# Reshaping a nanobody against a CRISPR-associated protein

Our target today is a CRISPR-associated protein from the Bacteroidota/Chlorobiota group, or possibly one domain of it.

Here is its sequence: MLINFSNHLVKDWSDAQLEDARKIYKKLHDIPFPNVDPNADTEDILKLSEQYSSYISKLILKSEDKKNAVHVMGEHSLIFAVVSLLQKNDITCIVSTTERNSEINGNEKISKFNFVRFREYPKNV

Our binder is a nanobody, which starts out as: QVQLVESGGGLVQVGGSLRLSCVVSGSTDIPLQWGWYRQAPGKRREMVADIYLLGFTMYAGSVKGRFTISRDNAKKTSYLQMNNVKPEDTGVYYCRLYSGGEYWGQGTQVTVSS

Predicted structure:
């Protein structure tokens, strides 16, 4: 099972991103990334990360699939805390990489971000 | 298709209490995060309270200890209990939902009078 912990929901993934995910994972499950209050302090982020990592860990542990991972994208401080906690429980965390393709249309610069690959978050850093 | 409807706004005296409700319709998902925001005339919309998955809550400093956010997943409803209200609590209150997307209500007016 791949848990998509991000605000780019699976229904909005490109065909390339869907194809790459389905080569490895039998189930795709969205958990929208929370809207983190910019005024929240570090202790608030730690408490929030403990809730989400515990919930995500329980879903992964109940999975009967051989391959399980958590796709994590969102606010940087919460990402760091959640990935750290999940990795302590030997849960694989991944991210999507993109390339920026910029086009000039008249006087406007238009940027498009295209999915390239999944990348595993480094462990034991 | 997904609709949020706020209710419970109105006139309240300083030091009084008011309970706002927000009901979601047209969704099959359990809401993962509810928020309440407010906007006073001439000011930016500000966060008042959030309630997350498993019941963790955050509050704006100006409302801590006076307001309580809660949720009822069976009723698809969020509540904002406003106690010991102050004149600065006057404004339009909006509920916000994260449930497979971001959704906003139309708002309910709260007016605190002396």

The site pairs a loop with a helix. The target's loop around P32, P34 and N35 offers prolines to lean on and polar groups for hydrogen bonding. Its helix presents D44, K47, L48, Q51, Y52 and Y55. The starting nanobody meets the loop with CDR1, CDR3 and some framework, and lays CDR2 along the helix. I number each chain sequentially, without an antibody scheme.

Every structure and binding verdict here comes from computer modelling, not from measurement. We compare each mutant with the parent, meaning the best design so far.

## G to D at position 101

I'd call G to D at position 101 a predicted loser for binding. The binder's G101, in CDR3, only grazes the target's L9. With aspartate there, the model cannot place the binder reliably, so we have no new contacts to read. The loop may need glycine's flexibility, but that is a guess.

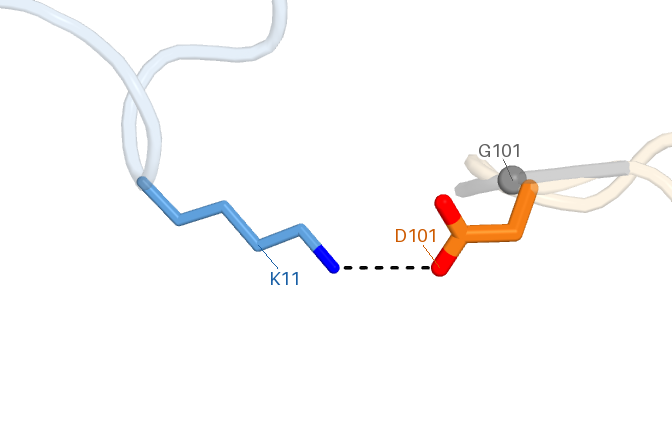
G to D at position 101 near the target's K11, with the old side chain in gray, the new one in orange and target residues in blue. Here and below, any dashes link polar atoms that lie close in one sampled model; the text counts only contacts that most of the models share.

## L to Y at position 32

The predicted effect of L to Y at position 32 is positive. This CDR1 residue rests against the target's I31 and P32 both before and after, so new partners don't explain the gain. Aromatic rings sit well against proline, and tyrosine may simply cover the same patch better. This mutant becomes the parent.

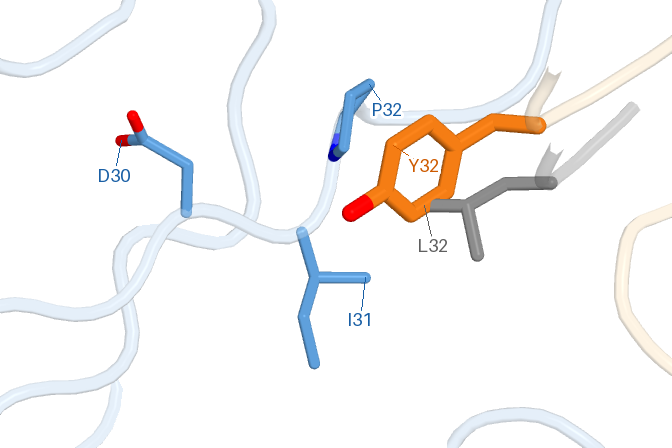
L to Y at position 32, with the target's D30, I31 and P32.

## L to P at position 53

Set L to P at position 53 against the parent, and predicted binding is about the same. In CDR2, leucine lies against the target's Y52 and Y55, whereas proline just brushes that Y52. The binder also repositions. Its Y32 and M47 lose their contacts, while its P31 reaches the target's P32, its Y37 hydrogen-bonds to the target's D37, and its L54 meets the target's Y52. These changes plausibly offset one another. We keep the parent.

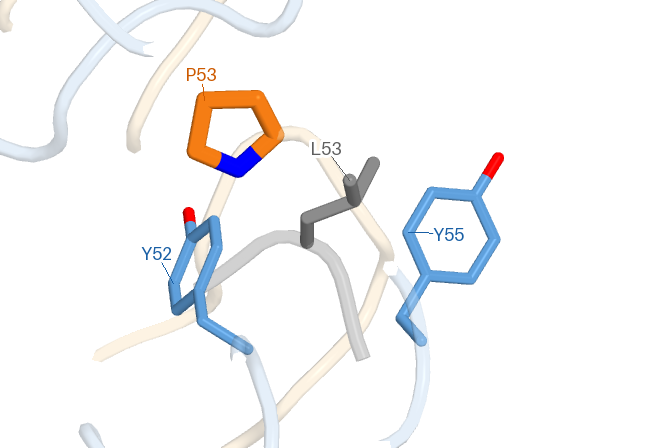
L to P at position 53, with the target's Y52 and Y55.

## L to N at position 54 and Y to S at position 98

Were the binder to take on L to N at position 54 and Y to S at position 98, we would expect little change in binding. In CDR2, leucine's packing on the target's Q51 and Y55 gives way to a hydrogen bond from asparagine to Q51. In CDR3, tyrosine both touches and hydrogen-bonds to the target's N35, while serine merely skims the target's P32. Each substitution could be harmless, or they could cancel. Neither is kept.

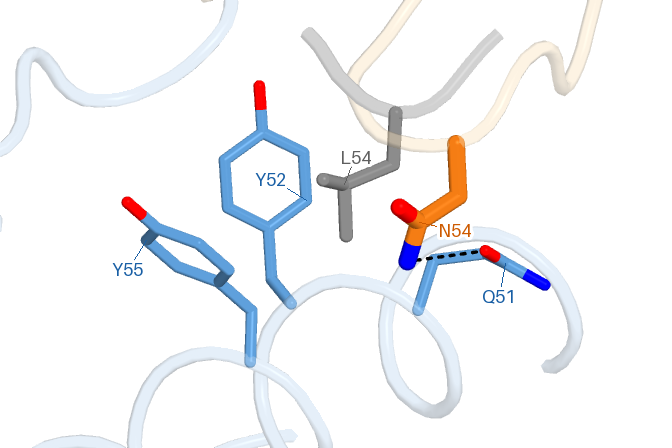
L to N at position 54, with the target's Q51, Y52 and Y55.

## Q to T at position 33 and L to V at position 54

Against the parent, Q to T at position 33 with L to V at position 54 likely loses on binding, and heavily. The binder's Q33, in CDR1, lies on the target's P34 and N35 and hydrogen-bonds to the N35 backbone, while its L54 covers the target's Q51 and Y55. The mutant yields no trustworthy pose. Both replacements are shorter and branch near the backbone, so they may fall short of their partners, but we cannot apportion the blame. The parent stays.

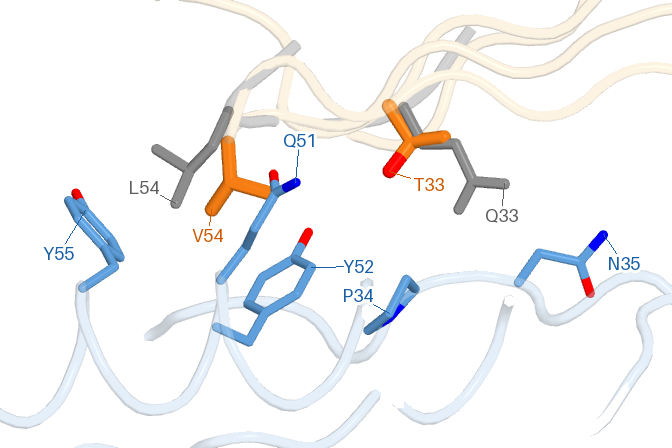
Q to T at position 33 and L to V at position 54, with the target's P34, N35, Q51, Y52 and Y55.

## M to L at position 58

I'd call M to L at position 58 neutral for predicted binding. This CDR2 methionine stretches across the target's A40, D44 and L48, and leucine retains only D44. The extra reach apparently adds little, though methionine stays in the parent.

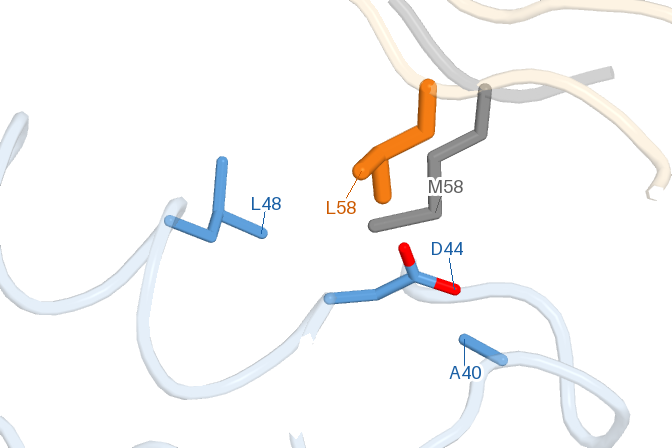
M to L at position 58, with the target's A40, D44 and L48.

## L to I at position 53 and Y to N at position 98

The modelled effect of L to I at position 53 with Y to N at position 98 is positive. Isoleucine keeps the target's Y52 and Y55 and adds Q51. Asparagine gives up tyrosine's hold on the target's N35, instead touching its P32 and hydrogen-bonding to its F33 backbone.

Nearby, the binder's Y32 gains the target's Y55, its Y37 hydrogen-bonds to the target's N35, and its G55 backbone bonds to the target's Q51. That suggests a snugger fit overall, though neither substitution can claim it alone. Both go forward.

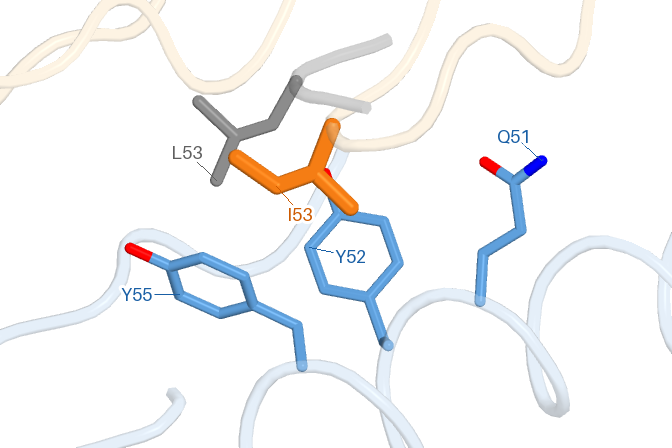
L to I at position 53, with the target's Q51, Y52 and Y55.

## Y to R at position 32

When we compare Y to R at position 32 with the parent, predicted binding is far inferior. Tyrosine spans the target's I31, P32 and Y55. Arginine keeps P32 and hydrogen-bonds to the target's N7, but the pose moves. The binder's Y37 and Y52 lose their hydrogen bonds to the target's N35, and its K64 approaches the target's K47, positive against positive. A flexible, charged chain seems a poor substitute on this largely nonpolar patch. Tyrosine stays.

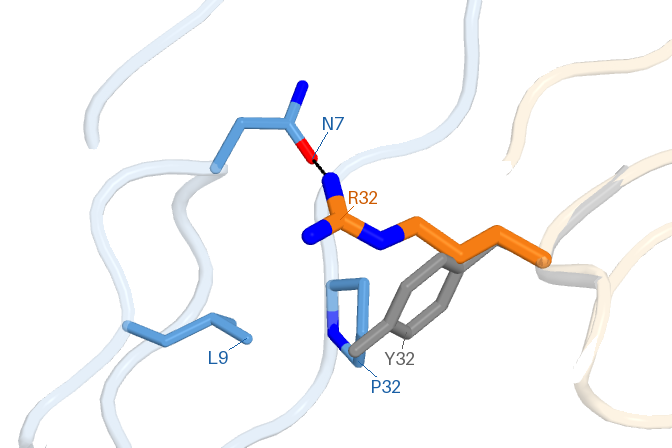
Y to R at position 32, with the old binder laid onto the new pose and the target's N7, L9 and P32.

## F to I at position 56

If the binder took on F to I at position 56, the expected result would be weaker binding. This CDR2 ring lies along the target's D44, K47, L48 and Q51, with a backbone hydrogen bond to Q51. Isoleucine touches only K47 and Q51, and the backbone bonds from binder positions 55 and 56 disappear. The binder's Y32 does gain a bond to the target's D30 backbone, but I infer that the helix needs a broader side chain. We keep the parent.

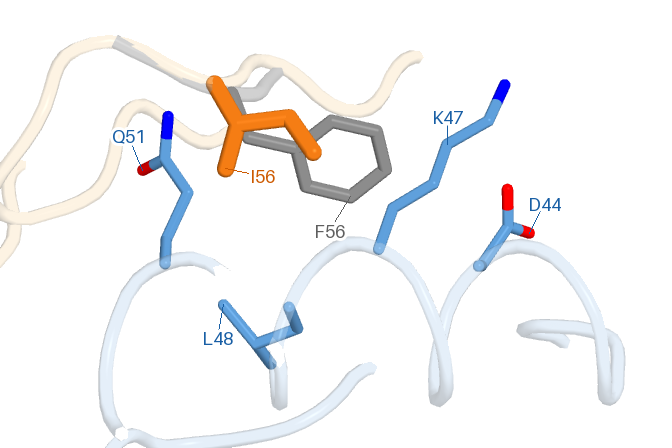
F to I at position 56, with the target's D44, K47, L48 and Q51.

## I to Q at position 53

Against the parent, I to Q at position 53 is predicted to lose badly on binding. Isoleucine nestles against the target's Q51, Y52 and Y55, while glutamine makes only glancing contact with its I31, P32 and Y52. The binder's Y32 loses the target's I31 and Y55. At the target's N35, the binder's R96 gains a hydrogen bond but its Y52 loses one. A polar amide probably suits this aromatic surface poorly, and we discard it.

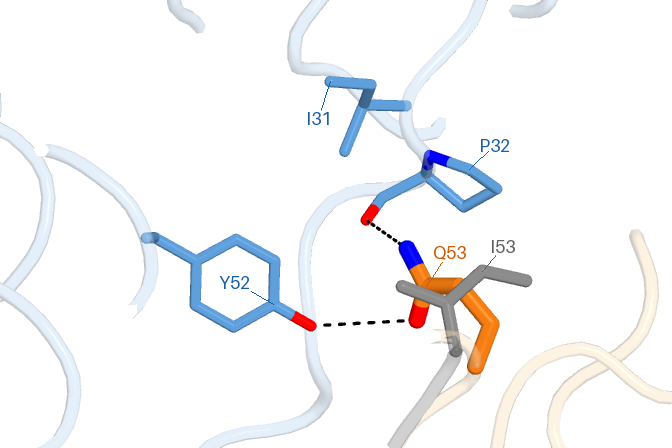
I to Q at position 53, with the old binder laid onto the new pose and the target's I31, P32 and Y52.

## I to V at position 30

I'd call I to V at position 30 a predicted draw for binding. Either side chain at this CDR1 position scarcely reaches the target's Y55, so trimming a carbon presumably costs little. The parent stands.

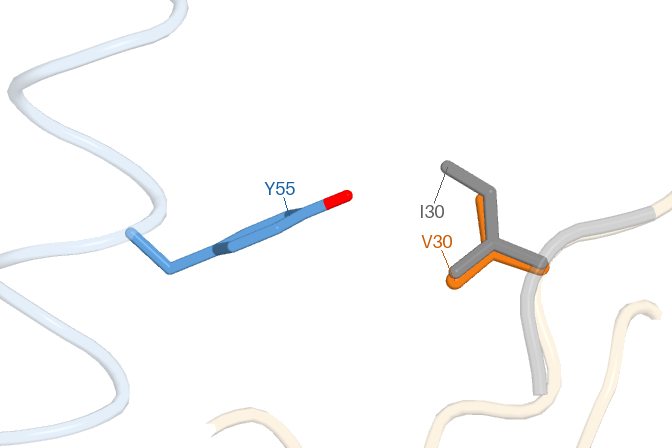
I to V at position 30, with the target's Y55.

## I to L at position 53 and F to I at position 56

The computed effect on binding of I to L at position 53 with F to I at position 56 is negative. Leucine retains only the target's Y55, and isoleucine only its Q51. The binder's Y32 also loses the target's Y55, and its Y37 no longer bonds to the target's N35. The substitution at 56 already hurts by itself, so this says little about leucine versus isoleucine at 53. Neither goes forward.

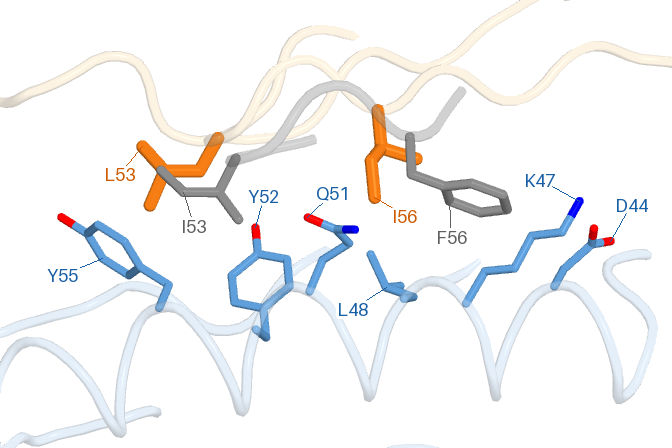
I to L at position 53 and F to I at position 56, with the target's D44, K47, L48, Q51, Y52 and Y55.

## I to M at position 53 and G to A at position 100

Beside the parent, the mutant with I to M at position 53 and G to A at position 100 shows inferior predicted binding. Methionine holds the target's Y52 and Y55 but misses Q51, which also loses its bond to the binder's G55 backbone. In CDR3, glycine grazes the target's L9 and P32, and alanine grazes its L9 and K11. These modest changes don't reveal which substitution is responsible, and we drop both.

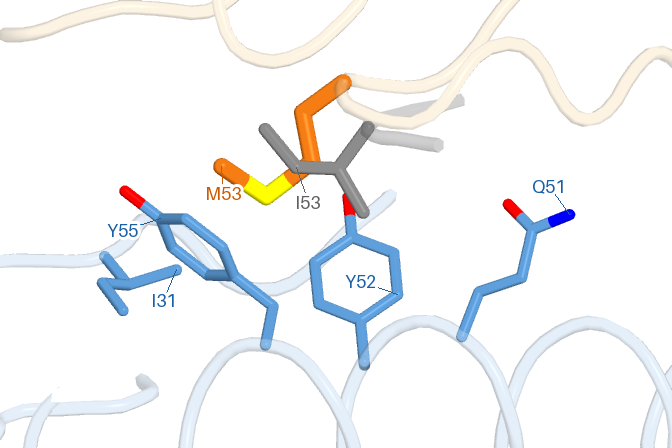
I to M at position 53, with the target's I31, Q51, Y52 and Y55.

## I to T at position 30

Were the binder to adopt I to T at position 30, we would predict essentially unchanged binding. Threonine, like isoleucine, only brushes the target's Y55, and the binder's I53 slips off the target's Q51 at no evident cost. This peripheral position seems to accept a polar group too. We keep the parent.

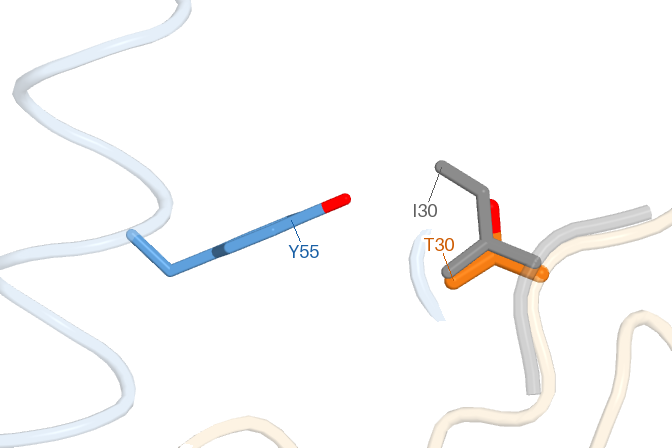
I to T at position 30, with the target's Y55.

## G to W at position 100

Against the parent, G to W at position 100 likely loses on binding. For all its bulk, tryptophan makes no more than glycine's faint contact with the target's L9 and P32. Meanwhile the binder's N98 comes off the target's P32, and its I53 off the target's Q51. The rigid ring may disturb its neighbours without finding a seat of its own. We leave it behind.

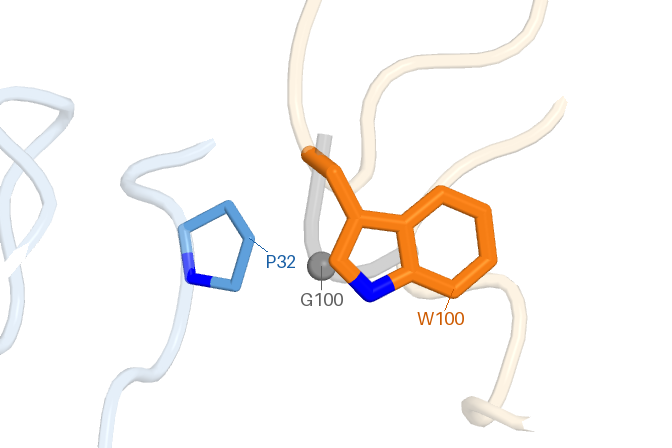
G to W at position 100, with the target's P32.

## F to Y at position 56

I'd call F to Y at position 56 a predicted winner for binding. The ring still lies on the target's D44, K47 and L48, the backbone still bonds to its Q51, and the side chain now hydrogen-bonds to D44. A hydroxyl is a natural partner for a carboxylate, which probably explains the gain, even though the target's Q51 loses the ring's packing and its contacts with the binder's I53 and G55. This is our new parent.

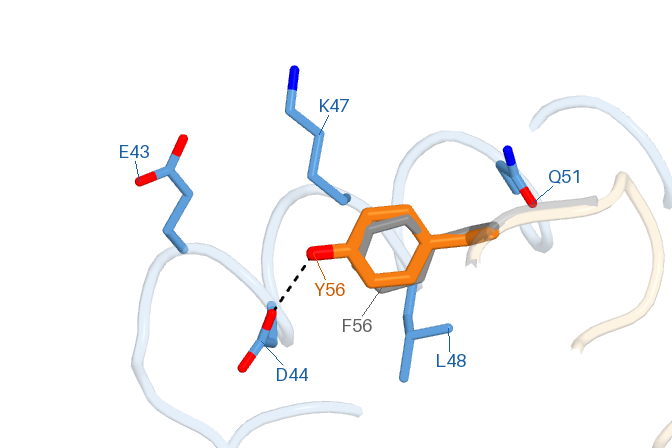
F to Y at position 56, with the target's E43, D44, K47, L48 and Q51.

## G to L at position 100

The effect of G to L at position 100 on predicted binding is positive. Where glycine hardly meets the target's L9 and P32, leucine settles against its L9 and D30, although the binder's Y56 loses the target's L48. Leucine plausibly has the reach that alanine lacks and fits where tryptophan cannot, though those were tried in an earlier parent. We keep it.

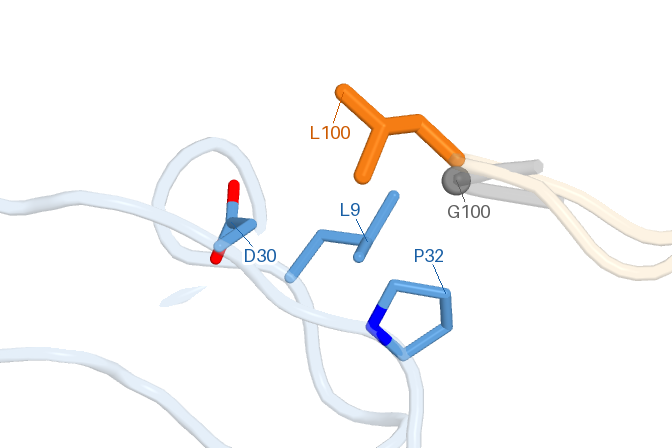
G to L at position 100, with the target's L9, D30 and P32.

## What this target wants

The best design overall carries Y32, I53, Y56, N98 and L100. It is predicted to bind far better than the start, with a confidently modelled interface.

Its sequence is: QVQLVESGGGLVQVGGSLRLSCVVSGSTDIPYQWGWYRQAPGKRREMVADIYILGYTMYAGSVKGRFTISRDNAKKTSYLQMNNVKPEDTGVYYCRLNSLGEYWGQGTQVTVSS

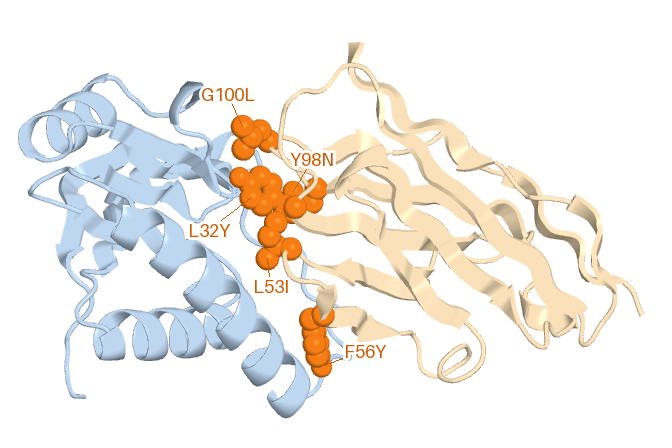
The whole final complex, with the target in pale blue, the binder in pale orange and the side chains that differ from the start as orange spheres.

Along the target's helix, the predictions favor an aromatic at binder position 56, best a tyrosine that can bond to the target's D44. At binder position 53 they favor a nonpolar side chain against the target's Y52 and Y55, with isoleucine arriving alongside N98.

On the loop side, they favor binder Y32 over the target's I31 and P32, and a medium-sized hydrophobe, leucine, at binder position 100 against the target's L9. The binder's Q33, Y37 and Y52 hydrogen-bond to the target's N35, and its N98 to the target's F33 backbone. That network looks worth preserving, although none of these residues is tested alone. Binder positions 30 and 58 tolerate the modest changes tried.

The predictions disfavor arginine at 32, glutamine at 53, isoleucine at 56, tryptophan at 100, aspartate at 101, and threonine at 33 combined with valine at 54. Above all, they favor side chains that keep the packing intact, with a new hydrogen bond helping when it adds to that fit.